Designing a nanobody against a YolD-like protein

The target is a YolD-like protein from Bacillaceae, or possibly one domain of it. Its site spans helices, strands and a loop.

Target sequence: MKLTKPKKVKKPSRPSRDEFELEELANTLTEALEDKAELRLTVWKREDPVRGKVVKMDGNTKLIHIENFTETIKVPFMDILFAQRF

Starting nanobody: QVQLQESGGGLVQAGGSLRLSCTTSGFTFDNGQISWFRQAPGEEREFVGAIFLLSDSTYYADSVKGRFTISRDNAKNTFYLQMNSLKTEDTAVYYCAAGDRPSRDESSADYWGQGTQVTVSS

Here is the predicted structure of the unmutated complex.
């Protein structure tokens, strides 16, 4: 009798989005940047939302720069699952 | 000031391949896309394909899907349009363009190159 290997547990993957969903997200972030509006961002693999103003959307690094009172947080665009004004 | 310059156009036989380049300078776009359009004589300019800079997602017009591929080389500030299996219908002036958000509509592009001629002979 031979022992079989245990089945490997799959790691969670980032939710996929089609081109239209990513376009909508990009437009929301761009409008917030233009309006200097604060956003609440739901970010993949972060327990707490990221809050602050969008101050840069960097197409070379693919990072969105979110500024609050104490720091600038850099979040990959593709990790932003949802953005809302508050 | 953002400037775009296309290169690599020329004469090629049907079934052949050609690679166009779009060299960018004065980069101020943080969140936009680079797109390719083409215009044959007497026709309206039409969308060919684009790359969205925040995701590197590419998308194409149905007429070129599967034959054309867009890529980027950040070290050279250059974007490429690889054109394979060329047809005489692909004969046009090709333009690269830059906008501040994804769109297939030429009216959303803020900056345009001068264009490069591609001629596909039978």
């Amino acid at each position: 009798m031979k022992l079989t290997k245990p089945k490997k547990v799959k790691k969670p993957s980032r939710p996929s989005r089609d081109e239209f969903e990513l376009e909508e997200l990009a437009n929301t972030l761009t409008e917030a940047l233009e309006d200097k509006a604060e956003l609440r961002l739901t970010v993949w693999k972060r327990e707490d939302p990221v809050r602050g103003k969008v101050v840069k959307m960097d197409g070379n690094t693919k990072l969105i720069h979110i500024e609050n009172f104490t720091e600038t947080i850099k979040v990959p665009f593709m990790d932003i699952l949802f953005a809302q004004r508050f | 000031q953002v400037q775009l310059q296309e290169s690599g156009g020329g004469l090629v036989q049907a079934g052949g391949s050609l690679r166009l380049s779009c060299t960018t300078s004065g980069f101020t776009f943080d969140n936009g896309q680079i797109s390719w359009f083409r215009q044959a004589p007497g026709e309206e300019r039409e969308f060919v394909g684009a790359i969205f800079l925040l995701s590197d997602s590419t998308y194409y017009a149905d007429s070129v899907k599967g034959r054309f591929t867009i890529s980027r080389d950040n070290a050279k500030n250059t974007f490429y349009l690889q054109m394979n299996s060329l047809k005489t219908e692909d004969t046009a002036v090709y333009y690269c363009a830059a906008g501040d958000r994804p769109s297939r509509d030429e009216s959303s592009a803020d900056y345009w190159g001068q264009g490069t001629q591609v001629t596909v002979s039978s």

All structures and binding effects here come from computation, not measurement. Residues are numbered sequentially along each chain, without an antibody scheme. Each round mutates the current lead, the best binder so far, which stays in place unless a variant beats it.

1. Binder Asp30 hydrogen-bonds backbone to backbone with target Gly59, Tyr59 rests against target Glu19, and Arg101 pairs with target Glu34. Is the binder worse after Asp30 to Val, Tyr59 to Arg and Arg101 to Val? Prediction: yes, it binds worse. No reliable pose emerges, so the cause stays open.

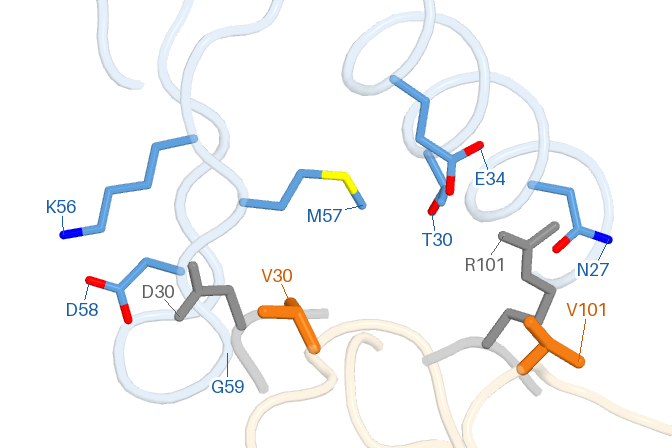
Asp30 to Val and Arg101 to Val, with old side chains gray, new ones orange, and target residues, including Glu34 and Gly59, blue. Throughout, dashed lines are the polar contacts of just the one model drawn; only those that persist from model to model count as bonds in the text.

2. Binder Asp30 bonds to target Gly59, Leu54 nestles among target Met57, Ile64 and Phe77, and Asp56 pairs with target Lys62. Is the effect of Asp30 to Ile, Leu54 to Ser and Asp56 to Lys on affinity positive, negative or null? Prediction: strongly negative. The pose is uncertain, but lost hydrophobic packing and a reversed charge are plausible causes.

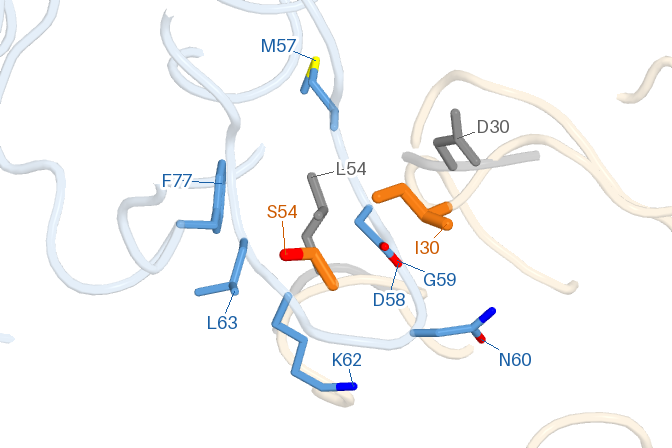
Leu54 to Ser and Asp30 to Ile, overlaid on the earlier pose, near target Met57, Gly59 and Phe77.

3. Binder Phe52 touches target Ala26 and Phe77, Ser57 grazes target Leu22, and Arg104 pairs with target Glu19. Does the variant with Phe52 to Leu, Ser57 to Glu and Arg104 to Lys lose affinity? Prediction: yes, a great deal. It cannot be placed reliably, so contacts offer no explanation.

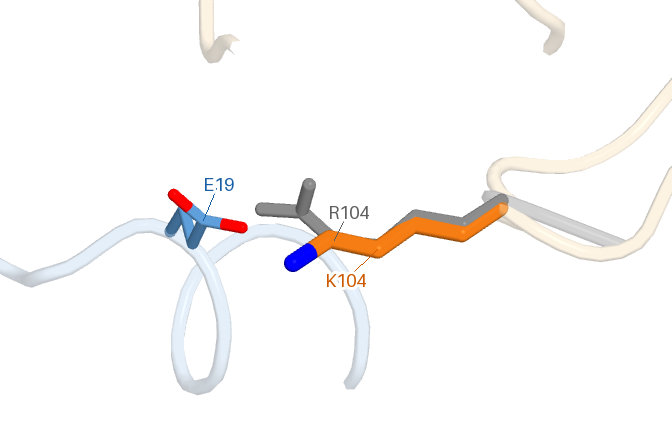
Arg104 to Lys beside target Glu19.

4. Binder Asn31 contacts target Thr30 and Met57, Tyr59 meets target Glu19, and Asp100 sits near like-charged target Glu34. Do Asn31 to Phe, Tyr59 to Lys and Asp100 to Lys tighten the hold? Prediction: seemingly yes, greatly, and all three carry forward. Phe31 lies against target Met57, Lys59 forms salt bridges with target Glu19 and Glu23, and Lys100 skims target Thr30 and Glu34. Better charge matching and hydrophobic contact may both contribute.

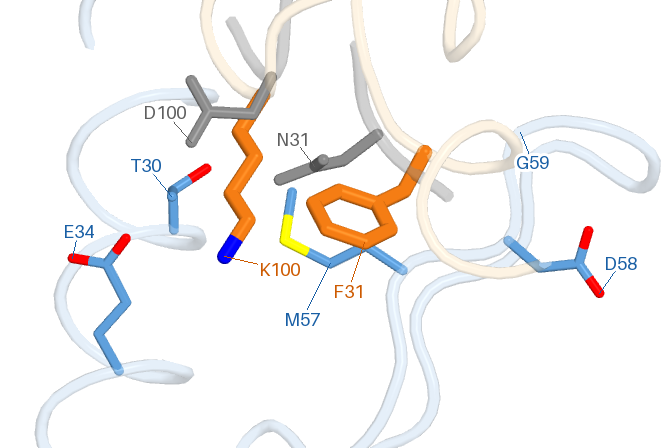
Asn31 to Phe and Asp100 to Lys near target Thr30, Glu34 and Met57.

5. Binder Lys59 now pairs with target Glu19 and Glu23. Does Lys59 to Thr make a worse binder than the current lead? Prediction: yes, it binds worse. Threonine still touches target Glu19 but forms neither salt bridge, suggesting that the positive charge matters.

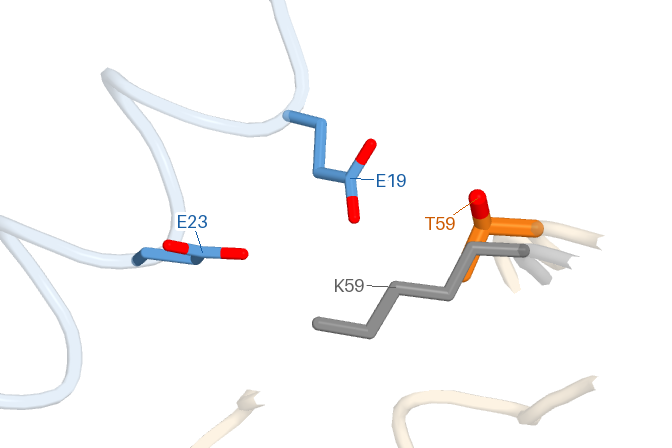
Lys59 to Thr beside target Glu19 and Glu23.

6. Binder Lys59 pairs with target Glu19 and Glu23, Arg101 with target Glu31 and Glu34, and Pro102 touches target Glu23 and Ala26. What effect do Lys59 to Asn, Arg101 to His and Pro102 to Asn have on affinity? Prediction: a negative one. His101 and Asn102 reach target Asn27, but that probably cannot repay the lost salt bridges.

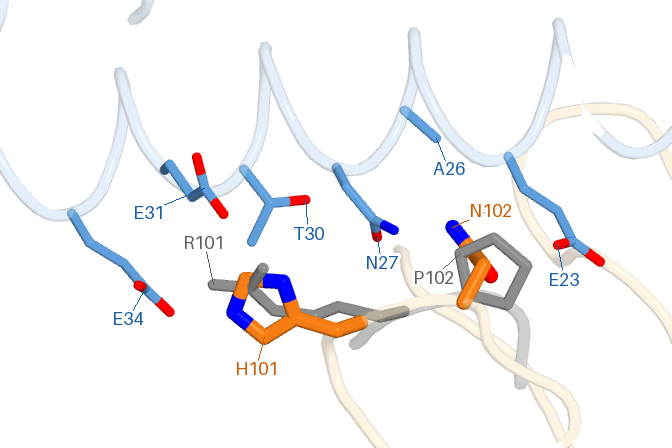
Arg101 to His and Pro102 to Asn near target Glu23, Asn27, Glu31 and Glu34.

7. Binder Phe31 leans on target Met57. Does reverting Phe31 to Asn cost affinity? Prediction: yes, much is lost. Asparagine hydrogen-bonds to target Ala26 and Thr30, while binder Leu54 slips off target Met57 and Lys62. Polar groups must shed water to bond, so burying a ring may be worth more here.

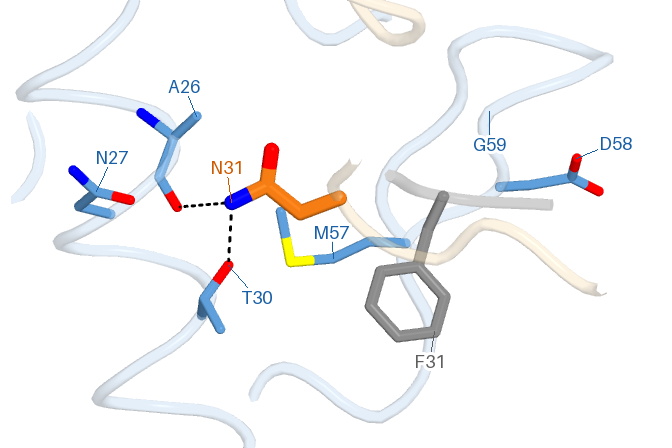
Phe31 to Asn near target Ala26, Thr30 and Met57.

8. Binder Leu54 fits among target Met57, Lys62, Ile64 and Phe77. Does the Leu54 to Ile variant hold on more tightly? Prediction: seemingly not; its grip loosens sharply. No dependable pose results. Isoleucine is similarly greasy but branches nearer the backbone, so shape probably matters.

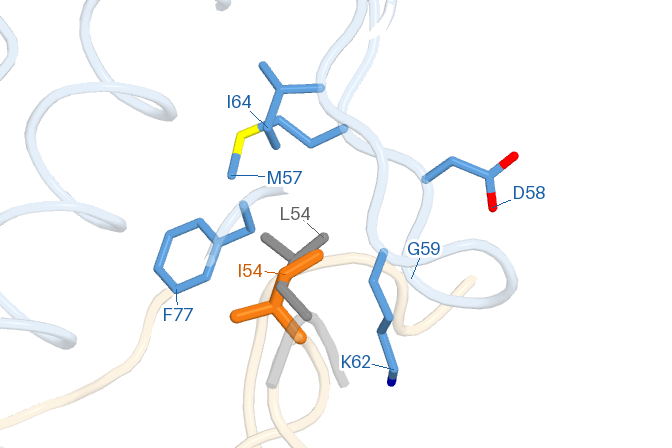
Leu54 to Ile among target Met57, Lys62, Ile64 and Phe77.

9. Binder Pro102 sits against target Glu23 and Ala26. Is the binder worse after Pro102 to Leu? Prediction: no, it binds better and becomes the current lead. Leucine keeps both contacts and its backbone hydrogen-bonds to target Asn27, while binder Arg104 regains its salt bridge with target Glu19. Proline is rigid and lacks an amide hydrogen, so replacing it may free the loop to bond.

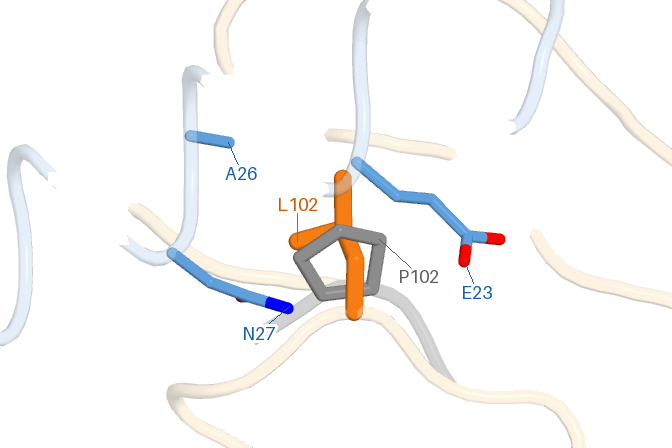
Pro102 to Leu beside target Glu23, Ala26 and Asn27.

10. Binder Asp56 forms a salt bridge with target Lys62. Is the effect of Asp56 to Ile positive, negative or null? Prediction: strongly negative. Isoleucine hardly reaches the lysine and cannot balance its charge, which likely explains the loss.

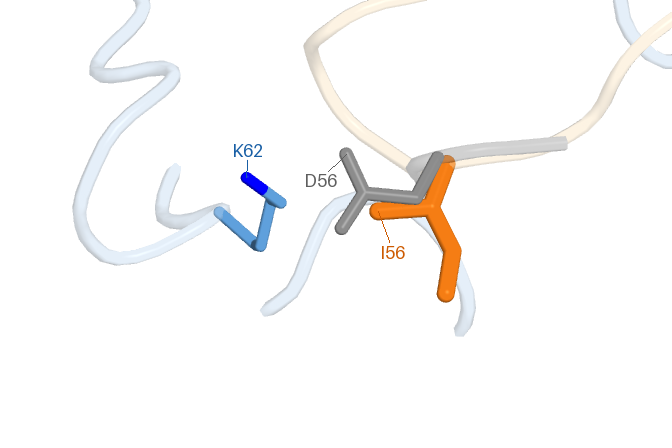
Asp56 to Ile beside target Lys62.

11. In the current lead, Phe31 covers target Thr30, Leu33 and Met57. Does Phe31 to Asn lose affinity in this setting? Prediction: yes, affinity is lost. Asparagine bonds to target Thr30 and touches Met57 but misses Leu33, again suggesting that hydrophobic coverage counts.

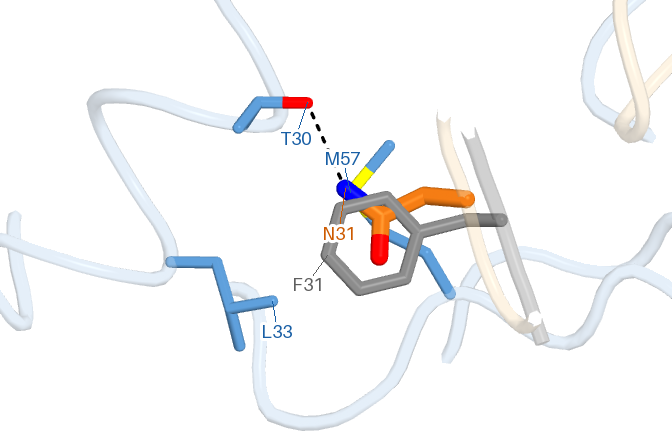
Phe31 to Asn near target Thr30, Leu33 and Met57.

12. Binder Asp30 bonds to target Gly59 near target Asp58, Phe52 touches target Ala26 and Phe77, and Asp110 has no lasting target contact. Do Asp30 to Asn, Phe52 to His and Asp110 to Lys tighten the grip? Prediction: seemingly yes, and all three are kept. Asn30 retains the backbone bond, His52 touches target Phe77, and Lys110 stays unengaged. Relieving repulsion from target Asp58 may help, though no mutation is tested alone.

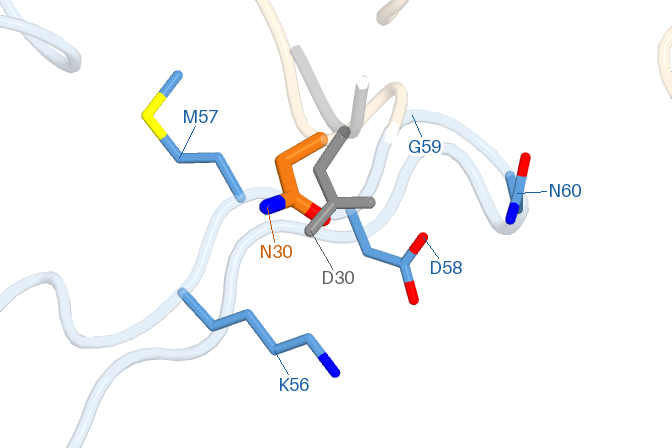
Asp30 to Asn near target Asp58 and Gly59.

13. Binder Phe31 covers target Thr30, Leu33 and Met57, Lys59 pairs with target Glu19 and Glu23, and Lys100 brushes target Thr30 and Glu34. Is binding worse after Phe31 to Asn, Lys59 to Tyr and Lys100 to Leu? Prediction: yes, far worse. Asn31 misses target Leu33, Tyr59 makes no salt bridges, and Leu100 finds no steady partner. The losses probably compound.

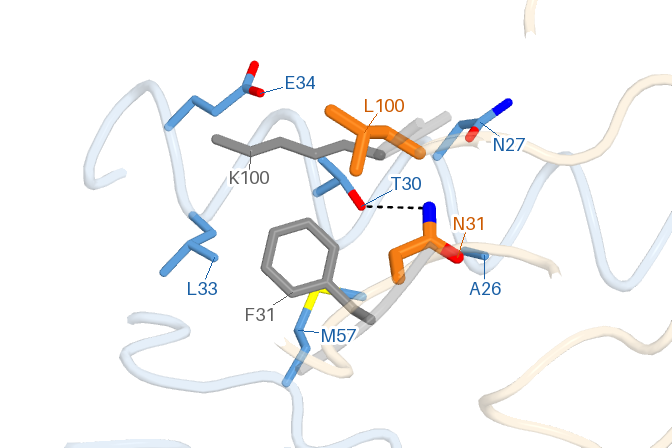
Phe31 to Asn and Lys100 to Leu near target Thr30, Leu33, Glu34 and Met57.

14. Binder Leu54 still lies among target Met57, Lys62, Ile64 and Phe77. What is the effect of Leu54 to Asp on affinity? Prediction: strongly negative. The variant has no trustworthy pose; a charge in this largely nonpolar patch is presumably costly, despite the nearby lysine.

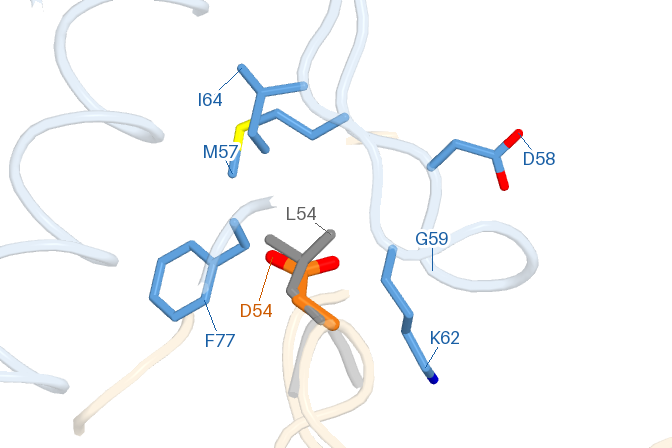
Leu54 to Asp, overlaid on the earlier pose, among target Met57, Lys62, Ile64 and Phe77.

15. Binder His52 rests on target Phe77. Does the His52 to Ala variant lose affinity? Prediction: no, affinity is roughly preserved, and the current lead keeps histidine. Alanine makes no persistent target contact, so the ring appears dispensable.

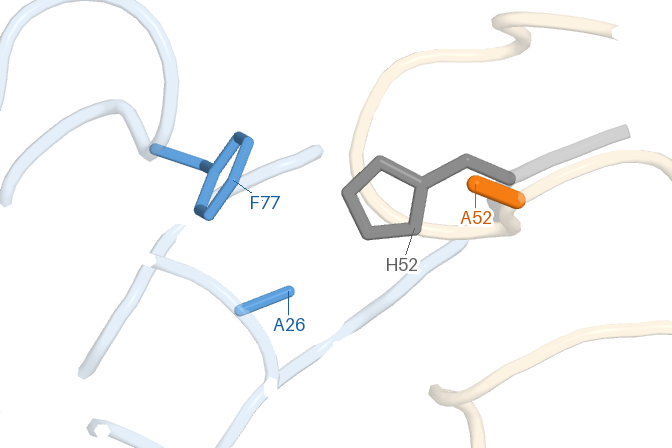
His52 to Ala near target Ala26 and Phe77.

16. Binder Phe31 and Leu54 both touch target Met57 and its surroundings, while Ser55 meets target Phe77 and Met78. Do Phe31 to Asn, Leu54 to Ile and Ser55 to Thr give a firmer hold? Prediction: seemingly not; the grip loosens greatly. Asn31 loses target Leu33, Ile54 loses target Lys62 and Ile64, and Thr55 loses target Met78. Thinner packing is the likely cause.

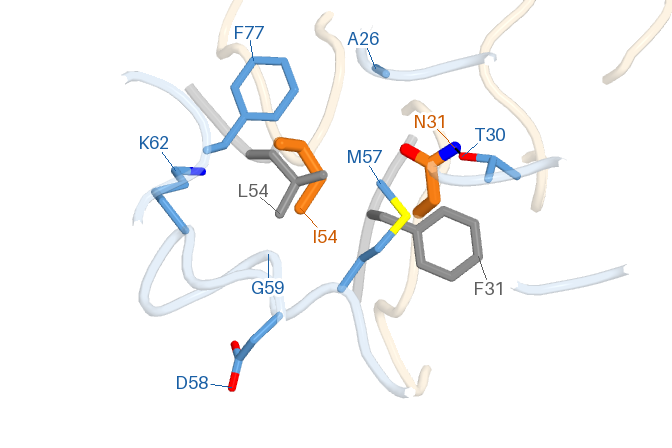
Leu54 to Ile and Phe31 to Asn near target Thr30, Met57 and Phe77.

17. Binder Phe31 covers target Thr30, Leu33 and Met57, while Asp56 and Arg104 pair with target Lys62 and Glu19, respectively. Is the binder worse after Phe31 to Lys, Asp56 to Gln and Arg104 to Met? Prediction: yes, much worse. Its placement is uncertain, but removing the ring and both charge pairs could explain the drop.

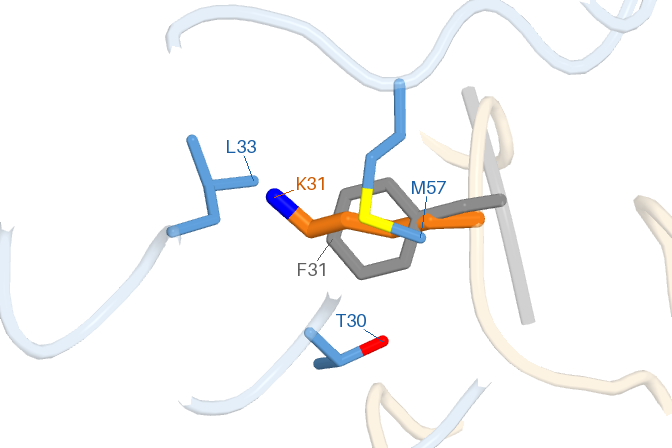
Phe31 to Lys near target Thr30, Leu33 and Met57.

18. Binder Asn30 bonds to target Gly59, Lys59 pairs with target Glu19 and Glu23, and Leu102 contacts target Glu23, Ala26 and Asn27. Is the effect of Asn30 to Phe, Lys59 to Tyr and Leu102 to Phe positive, negative or null? Prediction: strongly negative. Without a credible pose, lost charge and crowding by the rings remain guesses.

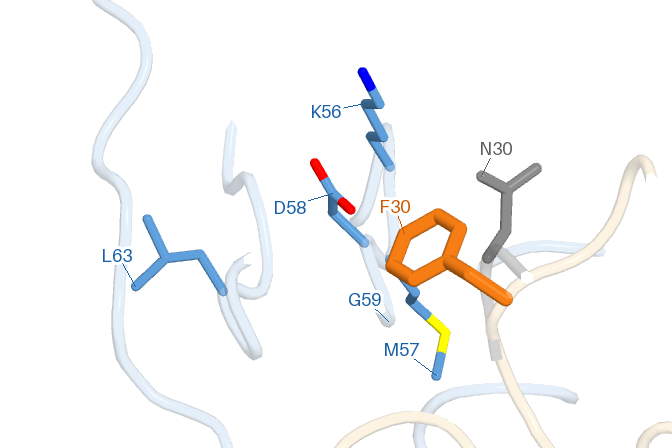
Asn30 to Phe, overlaid on the earlier pose, near target Met57, Asp58 and Gly59.

The best design comes from round 12 and is predicted to bind far better than the start, with a confidently modelled interface. It carries Asp30 to Asn, Asn31 to Phe, Phe52 to His, Tyr59 to Lys, Asp100 to Lys, Pro102 to Leu and Asp110 to Lys.

Final sequence: QVQLQESGGGLVQAGGSLRLSCTTSGFTFNFGQISWFRQAPGEEREFVGAIHLLSDSTKYADSVKGRFTISRDNAKNTFYLQMNSLKTEDTAVYYCAAGKRLSRDESSAKYWGQGTQVTVSS

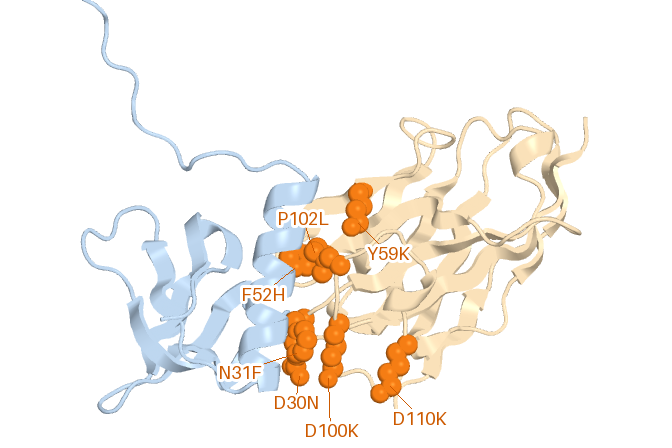
The final complex, with the target pale blue, the binder pale orange, and side chains that differ from the start as orange spheres.

What does this target want from a binder? The predictions favor a hydrophobic centre, with Phe31 in CDR1 over target Thr30, Leu33 and Met57, and Leu54 in CDR2 against target Met57, Ile64 and Phe77. Around it they favor complementary charges: binder Asp56 facing target Lys62, and binder Lys59 facing target Glu19 and Glu23. In CDR3 they prefer leucine to proline at position 102, where the backbone can then bond to target Asn27.

Binder position 52 appears to tolerate a small side chain, while Asn30, Lys100 and Lys110 are supported only as parts of combined mutations. The predictions argue against trading the binder's ring at 31 for a small polar group, removing the charge at 56 or 59, or replacing Leu54, even with so close a relative as isoleucine.